# Designing a minibinder for a DinB superfamily protein

The target is a DinB superfamily protein from Bacteroidota, and the sequence used here may be a single domain of it. The binder is a 75-residue miniprotein. All structures and outcomes described here are computed, not measured.

Target sequence: MFVSILKKLYLRDLAKLRTEIELYKNEENLWHTEGDIANAAGNLCLHLVGNLNTYIGNVLGNTGYVRNRPLEFSSRNIPRADLLKSIDETIEMIATTLDQLSDEILSNEYPQIVMEQTVTTGYFLTHLSSHLMYHLGQINYHRRLLDKV

Starting binder: QRKPTKGERHVKIALRRLRESKAEMAAAGGGAEGEELAAKYKRLLKMLRLTVEAAKNNNNDYRDWDSPASDDDDQ

Backbone model:
């Protein structure tokens, strides 16, 4: 029951992320920054893909995903189609991985030290869901403010 | 005075937990308690392995002192 709720939220919000990336009128603006904005939407998208494929795909799903976090923030001008493909692959990974989990695992320790402590898997999956929405909100406002013709 | 990276702090926590678990096993007898402590030790070995892998993969080449990206977002 609780894993299925988390799955619904992840898939809803990843679909929203996909839509936000599609909605950019000028693809180059995915990589634009102004003022005190540190990370463009393209980089936040790569970050979310790397984050979820690491902490859910590799750690819980054994996909073998190898993250390059520095590259998530240093990359520029990745084609939009490649971003959309990586989102679609992440959606599939989330569905596959979470379908393999029982609600009992949520009370188990997450298998890796995160947040400078040990936490339950349920807590960390909830954290990752909030983290996805947090950056999705940043991307939405980046688009609204910086995606100018 | 260099501050440890987040990955180094995570590895330190995992190592401490492993050492504490090894001491618990050494103090315990056999039986059901000993078997439970052995299973815990195996889980903590896996935790150390995954934590070390994460520290290696997350940023060996990326030290941006000005990056406002939340380090907590990698948790």
């Amino acid at each position: 029951m609780f894993v299925s709720i988390l799955k619904k939220l992840y898939l809803r919000d990843l679909a929203k992320l996909r839509t936000e990336i599609e909605l950019y009128k000028n693809e180059e603006n995915l990589w634009h920054t102004e003022g005190d904005i540190a990370n463009a939407a393209g980089n936040l998208c790569l970050h979310l893909v790397g984050n979820l494929n690491t902490y859910i795909g590799n750690v819980l799903g054994n996909t073998g995903y190898v993250r390059n976090r520095p590259l998530e923030f240093s990359s520029r001008n990745i084609p939009r189609a490649d971003l959309l493909k990586s989102i679609d692959e992440t959606i599939e990974m989330i569905a596959t991985t979470l379908d393999q989990l029982s609600d009992e695992i949520l009370s188990n320790e997450y298998p890796q030290i995160v947040m400078e402590q040990t936490v339950t898997t349920g807590y960390f999956l909830t954290h990752l869901s909030s983290h996805l929405m947090y950056h999705l909100g940043q991307i939405n406002y980046h688009r609204r403010l910086l995606d100018k013709v | 005075q260099r501050k440890p990276t987040k990955g180094e702090r995570h590895v330190k926590i995992a190592l401490r937990r492993l050492r504490e678990s090894k001491a618990e096993m050494a103090a315990a007898g056999g039986g059901a308690e000993g078997e439970e402590l052995a299973a815990k030790y195996k889980r903590l070995l896996k935790m150390l392995r995954l934590t070390v892998e994460a520290a290696k993969n997350n940023n060996n080449d990326y030290r941006d002192w000005d990056s406002p990206a939340s380090d907590d977002d990698d948790q």

The site includes a target loop running from E109 to T118, a second stretch around R69 and P70, and neighboring helices. At the start, the binder's first two helices lie against the E109–T118 loop, while its acidic tail reaches toward the target's R69. Each step makes one or more swaps in the current lead, the best design so far, and is compared with it.

## Step 1: T51N

The binder's T51, in helix 2, rests against the target's I113 and hydrogen-bonds to its backbone. With asparagine here, the design scores above the starting binder and becomes the current lead. N51 makes the same contacts, so they do not explain the gain, though its amide may suit that backbone better than a hydroxyl does.

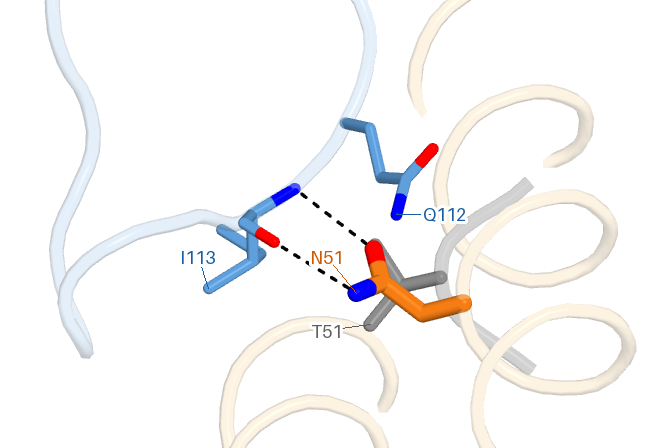
T51N beside the target's Q112 and I113, with the old side chain in gray, the new one in orange and target residues in blue. Throughout, dashed lines are the polar contacts of just the one model drawn; the description keeps to bonds found in a majority of the models.

## Step 2: H10F, N51K and D72N

In helix 1, H10 hydrogen-bonds to the backbone of the target's I113 and E116 and lies against both, as well as V114. The binder's N51 holds I113, and D72, in helix 3, bonds to the target's H47 and R69.

Predicted binding is far weaker, with no reliable placement of the binder. Phenylalanine cannot make histidine's hydrogen bonds, lysine is longer than asparagine and charged, and N72 cannot form a salt bridge. Any of these could contribute.

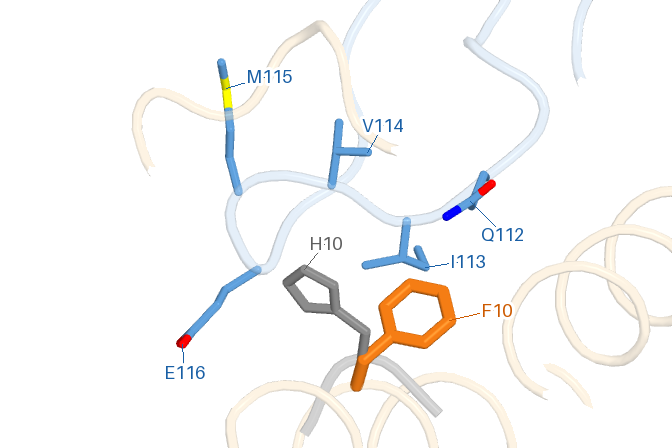
H10F, laid onto the earlier design's position, with target residues Q112 through E116.

## Step 3: Q75H

The binder's last residue, Q75, leans on the target's H127. Histidine scores level with it, so the swap is dropped. The binder repositions and H75 finds no lasting partner, suggesting that this terminal contact is worth little.

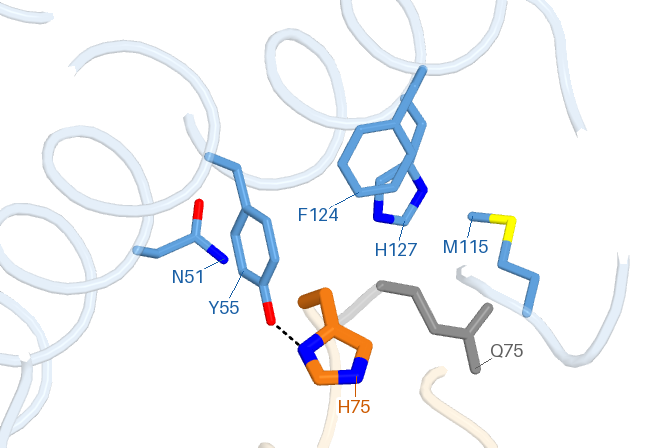
Q75H with the target's N51, Y55, M115, F124 and H127.

## Step 4: I13K, A14L and L50R

In helix 1, I13 sits against the target's I113 and E116, and A14 grazes I113. In helix 2, L50 nestles against the target's V59, P111 and Q112.

The calculation strongly disfavors this trio and yields no dependable complex. Putting charges on a largely nonpolar patch is a plausible cause, as is crowding from L14, but the effects cannot be separated.

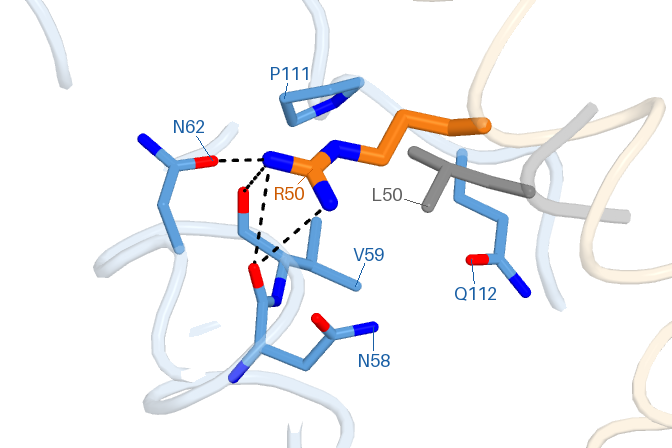
L50R with the target's N58, V59, N62, P111 and Q112.

## Step 5: N60H

N60, in the binder's loop after helix 2, has no regular target contact. The swap leaves predicted binding essentially unchanged and is not kept. The binder shifts and H60 brushes the target's Y55, probably too lightly to matter.

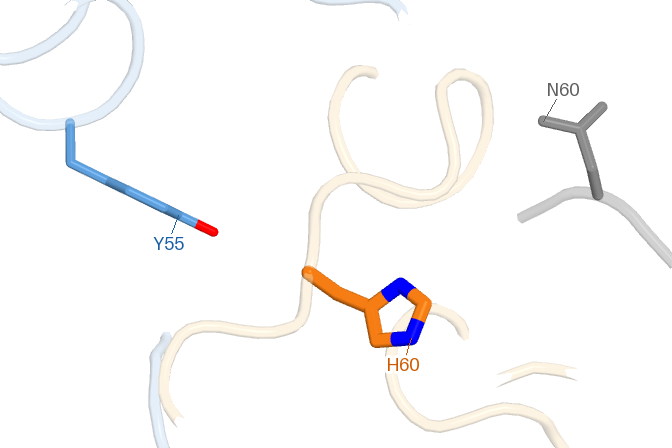
N60H near the target's Y55, with the old binder laid onto the new position.

## Step 6: W65F

W65, in the same binder loop, only skims the target's R69. Phenylalanine performs about equally in silico, and the lead stays. In a rearranged complex, F65 lies against the target's S130, H131 and Y134, with a backbone hydrogen bond to Y134. Extra contacts in a model need not bring a predicted gain.

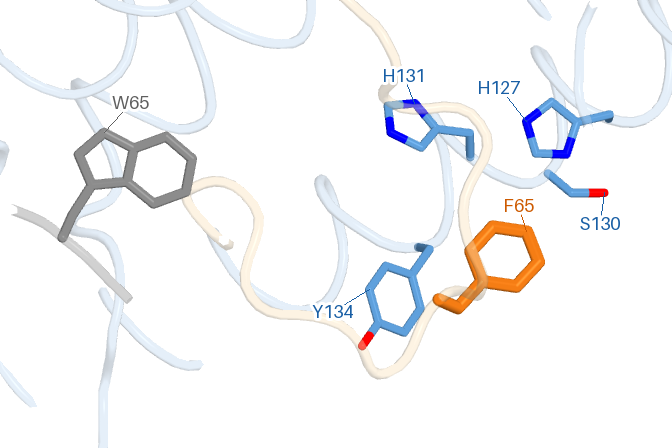
W65F with the target's H127, S130, H131 and Y134, the old binder overlaid on the new position.

## Step 7: S67L

The binder's loop residue S67 has no stable partner on the target. The calculation is indifferent to leucine, which is set aside. Although the binder moves, L67 also stays clear, apparently with no target surface to cover.

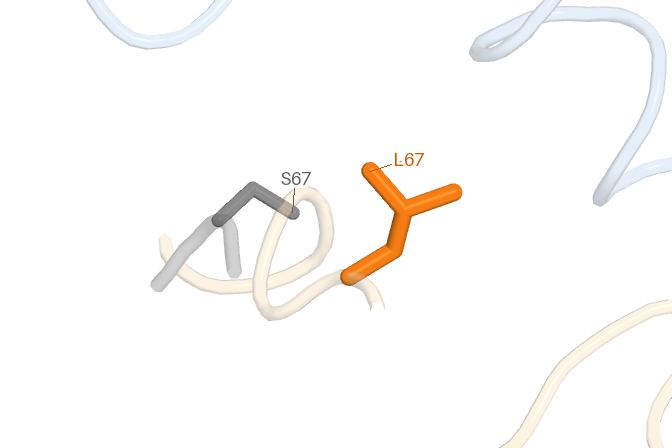
S67L, with the old binder overlaid on the new position and no target residue close enough to draw.

## Step 8: D74S

D74, near the binder's end, paired with the target's R69 at the start but has no consistent contact in the current lead. Serine scores about the same and is not adopted. The binding arrangement changes without engaging S74, so this charge seems dispensable.

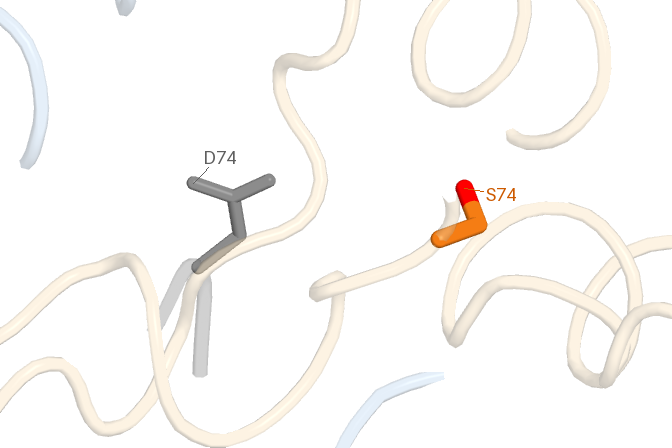
D74S, with the old binder laid onto the new position and no target residue in drawing range.

## Step 9: R17Y, E53H and W65Y

R17, in helix 1, forms a salt bridge with the target's E109 and rests on T118. E53, in helix 2, has no persistent target contact, and W65 grazes the target's R69.

Together the swaps are predicted to destabilize the complex severely, leaving no trustworthy binding arrangement. Losing the salt bridge is a reasonable suspect, but this step cannot single it out.

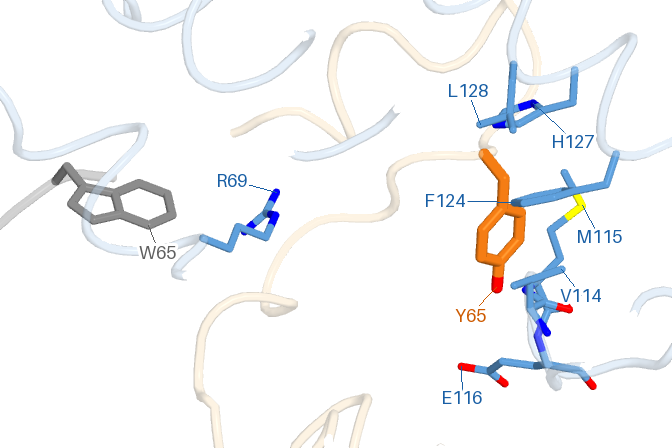
W65Y, laid onto the earlier design's position, with target residues including R69, M115, F124 and H127.

## Step 10: H10A, N51T and S67E

The binder's H10 and N51 both hydrogen-bond to the backbone of the target's I113, H10 also engages V114 and E116, and S67 is unengaged. The variant underperforms the current lead in silico.

In the shifted complex, A10 merely touches I113, T51 keeps its backbone bond, and E67 finds no partner. Losing histidine's hydrogen bonds may hurt, but N51T also undoes step 1, so the blame cannot go to H10A alone.

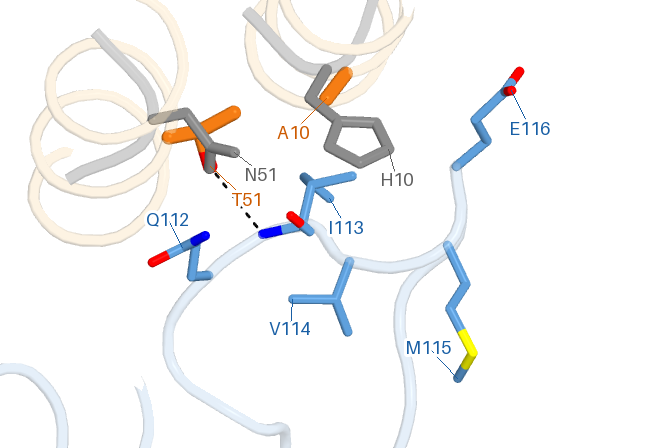
H10A and N51T with target residues Q112 through E116.

## Step 11: W65Y

The binder's W65, in glancing contact with the target's R69, now becomes tyrosine on its own. Predicted binding holds steady, and tryptophan stays. Y65 skims R69 in the same way. All three aromatic residues are thus tolerated, which points to R17Y, E53H or the combination as the problem in step 9.

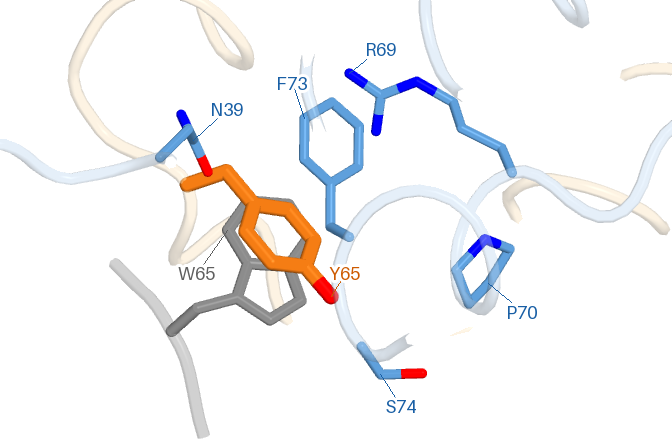
W65Y with the target's N39, R69, P70, F73 and S74, the old binder overlaid on the new position.

## Step 12: D72L

The binder's D72 lies against and hydrogen-bonds to the target's H47, and holds R69 through a salt bridge and a backbone hydrogen bond. Leucine scores on a par with it and is not carried forward. The binder resettles with L72 out of contact, suggesting that those bonds are optional.

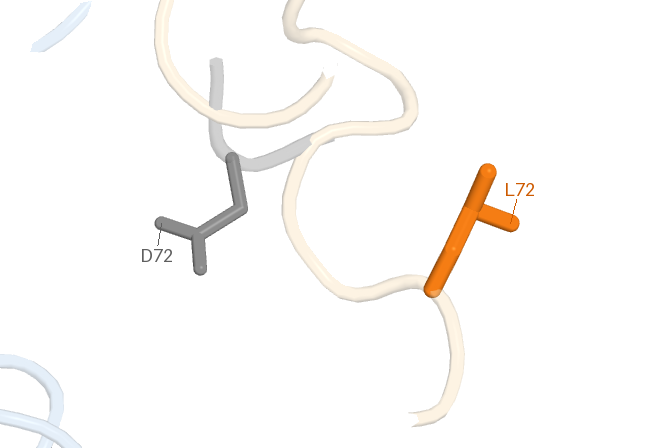
D72L, with the old binder laid onto the new position and no target residue near enough to show.

## Step 13: K6H, S67L and D71K

K6, in helix 1, brushes the target's E116, and S67 has no partner. D71, in helix 3, sits against the target's Y134 and hydrogen-bonds to it. The calculation neither favors nor disfavors the set, so the lead stands.

H6 hydrogen-bonds to E116, while L67 and K71 make no lasting contact. As the complex rearranges, the binder's N58, N59 and D64 meet the target's P70, R67 and H47, respectively. Gains and losses may cancel.

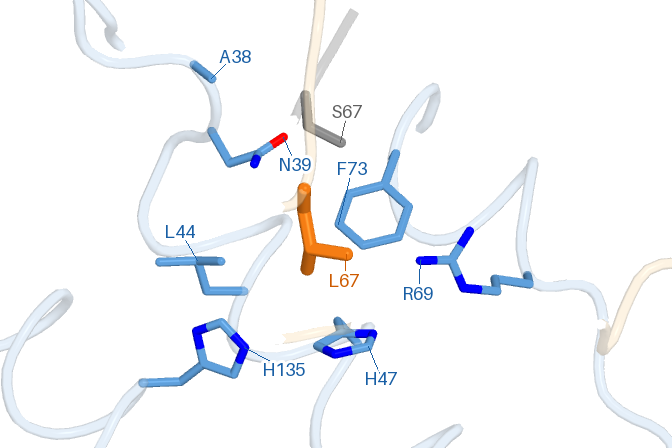
S67L with target residues including N39, H47, R69 and F73.

## Step 14: D72E

This swap lengthens the binder's D72, partner of the target's H47 and R69, while keeping its charge. Predicted binding is much the same, and the swap is dropped. The binder shifts and E72 loses those contacts, again implying that the design does not depend on them.

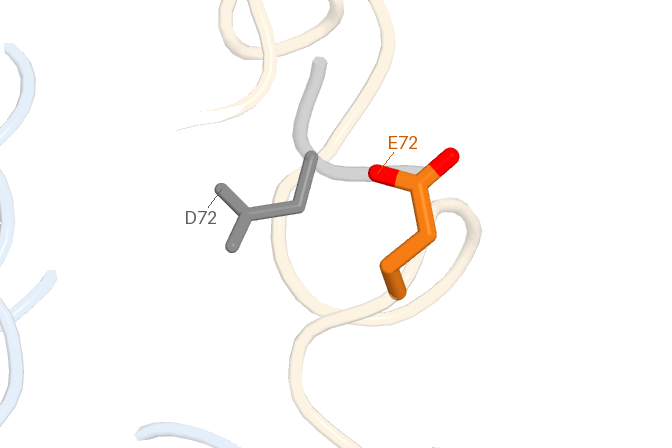
D72E, with the old binder overlaid on the new position and no target residue close enough to draw.

## Step 15: Y62D

The binder's loop residue Y62 rests on the target's P70. Aspartate is favored by the calculation, and this variant becomes the current lead. The binder repositions, yet D62 has no steady partner, so direct contacts do not explain the result. Negative charge may suit the region around the target's R67 and R69, or removing the ring may free the loop.

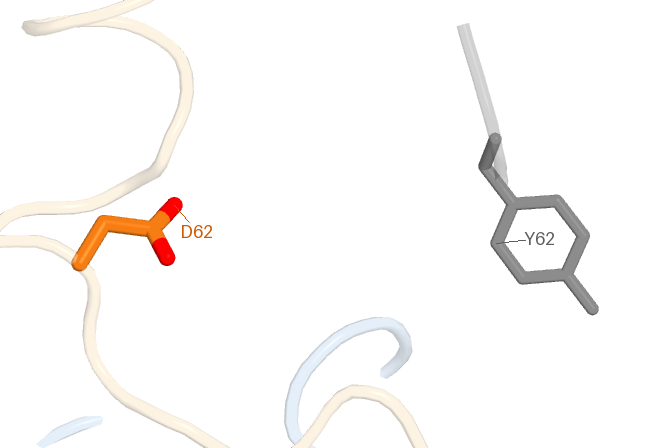
Y62D, with the old binder laid onto the new position and no target residue within drawing range.

## Step 16: N58G, N59D and S67T

All three lie in the binder's loop, where N58 just reaches the target's R69 and neither N59 nor S67 is engaged. The combination outperforms the current lead in silico and replaces it.

In the new arrangement, D59 forms salt bridges with the target's R67 and R69, lies against R69 and hydrogen-bonds to Y55. G58 grazes R69 and P70, and T67 remains free. The binder's N57 now rests on R67 and makes a backbone-to-backbone hydrogen bond with R69. A carboxylate suits paired arginines, and glycine may help the loop turn, but no swap is tested alone.

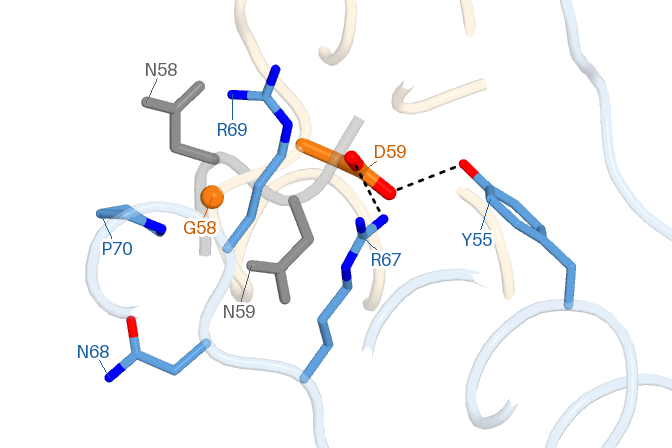
N59D and N58G with the target's Y55, R67, N68, R69 and P70.

## Step 17: S70E

S70, in the binder's helix 3, makes no sustained target contact. Glutamate scores about even with it and is not retained. E70 is equally unengaged, so added negative charge does not seem to help just anywhere.

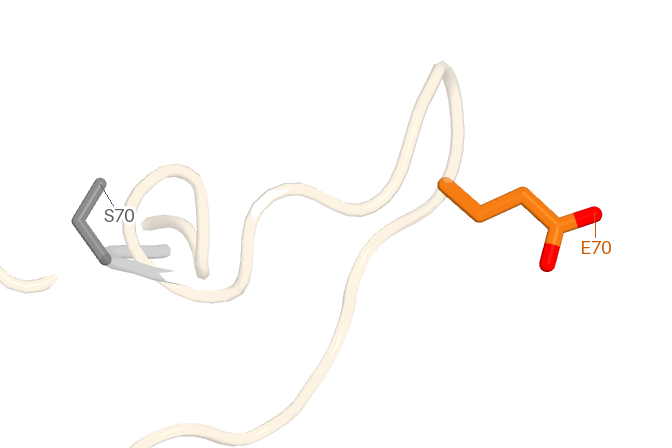
S70E, with the old binder overlaid on the new position and no target residue near enough to show.

## Step 18: K6R, L50K and E53V

The binder's K6 skims the target's E116, L50 lies against V59, P111 and Q112, and E53 lightly touches the target's N58 and Y65. Predicted binding is weaker with these swaps, so the lead is unchanged.

R6 sits near the target's like-charged R69, K50 keeps P111 and Q112 but loses V59, and V53 has no partner. The binder's D59 also loses its hydrogen bond to Y55 and its salt bridge with R69. Repulsion and poorer nonpolar contact may both contribute.

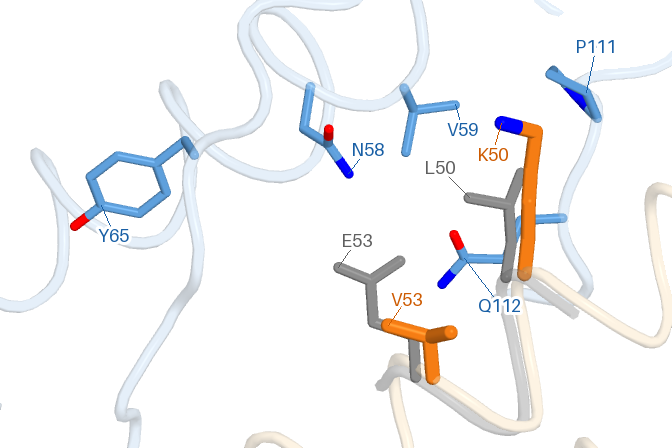
L50K and E53V with the target's N58, V59, Y65, P111 and Q112.

## The final design

The best design comes from step 16 and carries T51N, N58G, N59D, Y62D and S67T. It scores far above the starting binder, and its interface is predicted with confidence.

Final binder: QRKPTKGERHVKIALRRLRESKAEMAAAGGGAEGEELAAKYKRLLKMLRLNVEAAKNGDNDDRDWDTPASDDDDQ

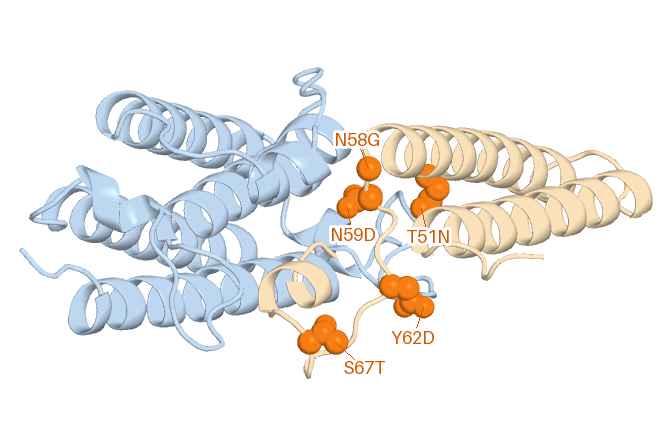
The whole final complex, with the target in pale blue, the binder in pale orange and side chains that differ from the start as orange spheres.

## What this target wants from a binder

The predictions favor two helices against the target's E109–T118 loop. Binder H10 and N51 supply hydrogen bonds to its backbone, while nonpolar I13, M47 and L50 cover the patch around P111 and I113. Arginines pair with its acidic residues: R9 with E116, and R17 and R43 with E109. Among these binder positions, only 51 is tested alone, with asparagine preferred to threonine.

Near the target's R67 and R69, the predictions favor an acidic binder loop. D59 bridges to both arginines and bonds to Y55, D61 pairs with R69, and N57 adds a backbone hydrogen bond. Aspartate is preferred to tyrosine at binder position 62, despite making no steady contact.

The binder's tail touches the target's M115, H127, H131 and Y134, but single swaps from position 65 onward make little predicted difference. The changes to avoid, on the evidence of combined swaps only, are charged residues at binder positions 13, 50 or 51, loss of H10 or R17, and positive charge close to the target's R69.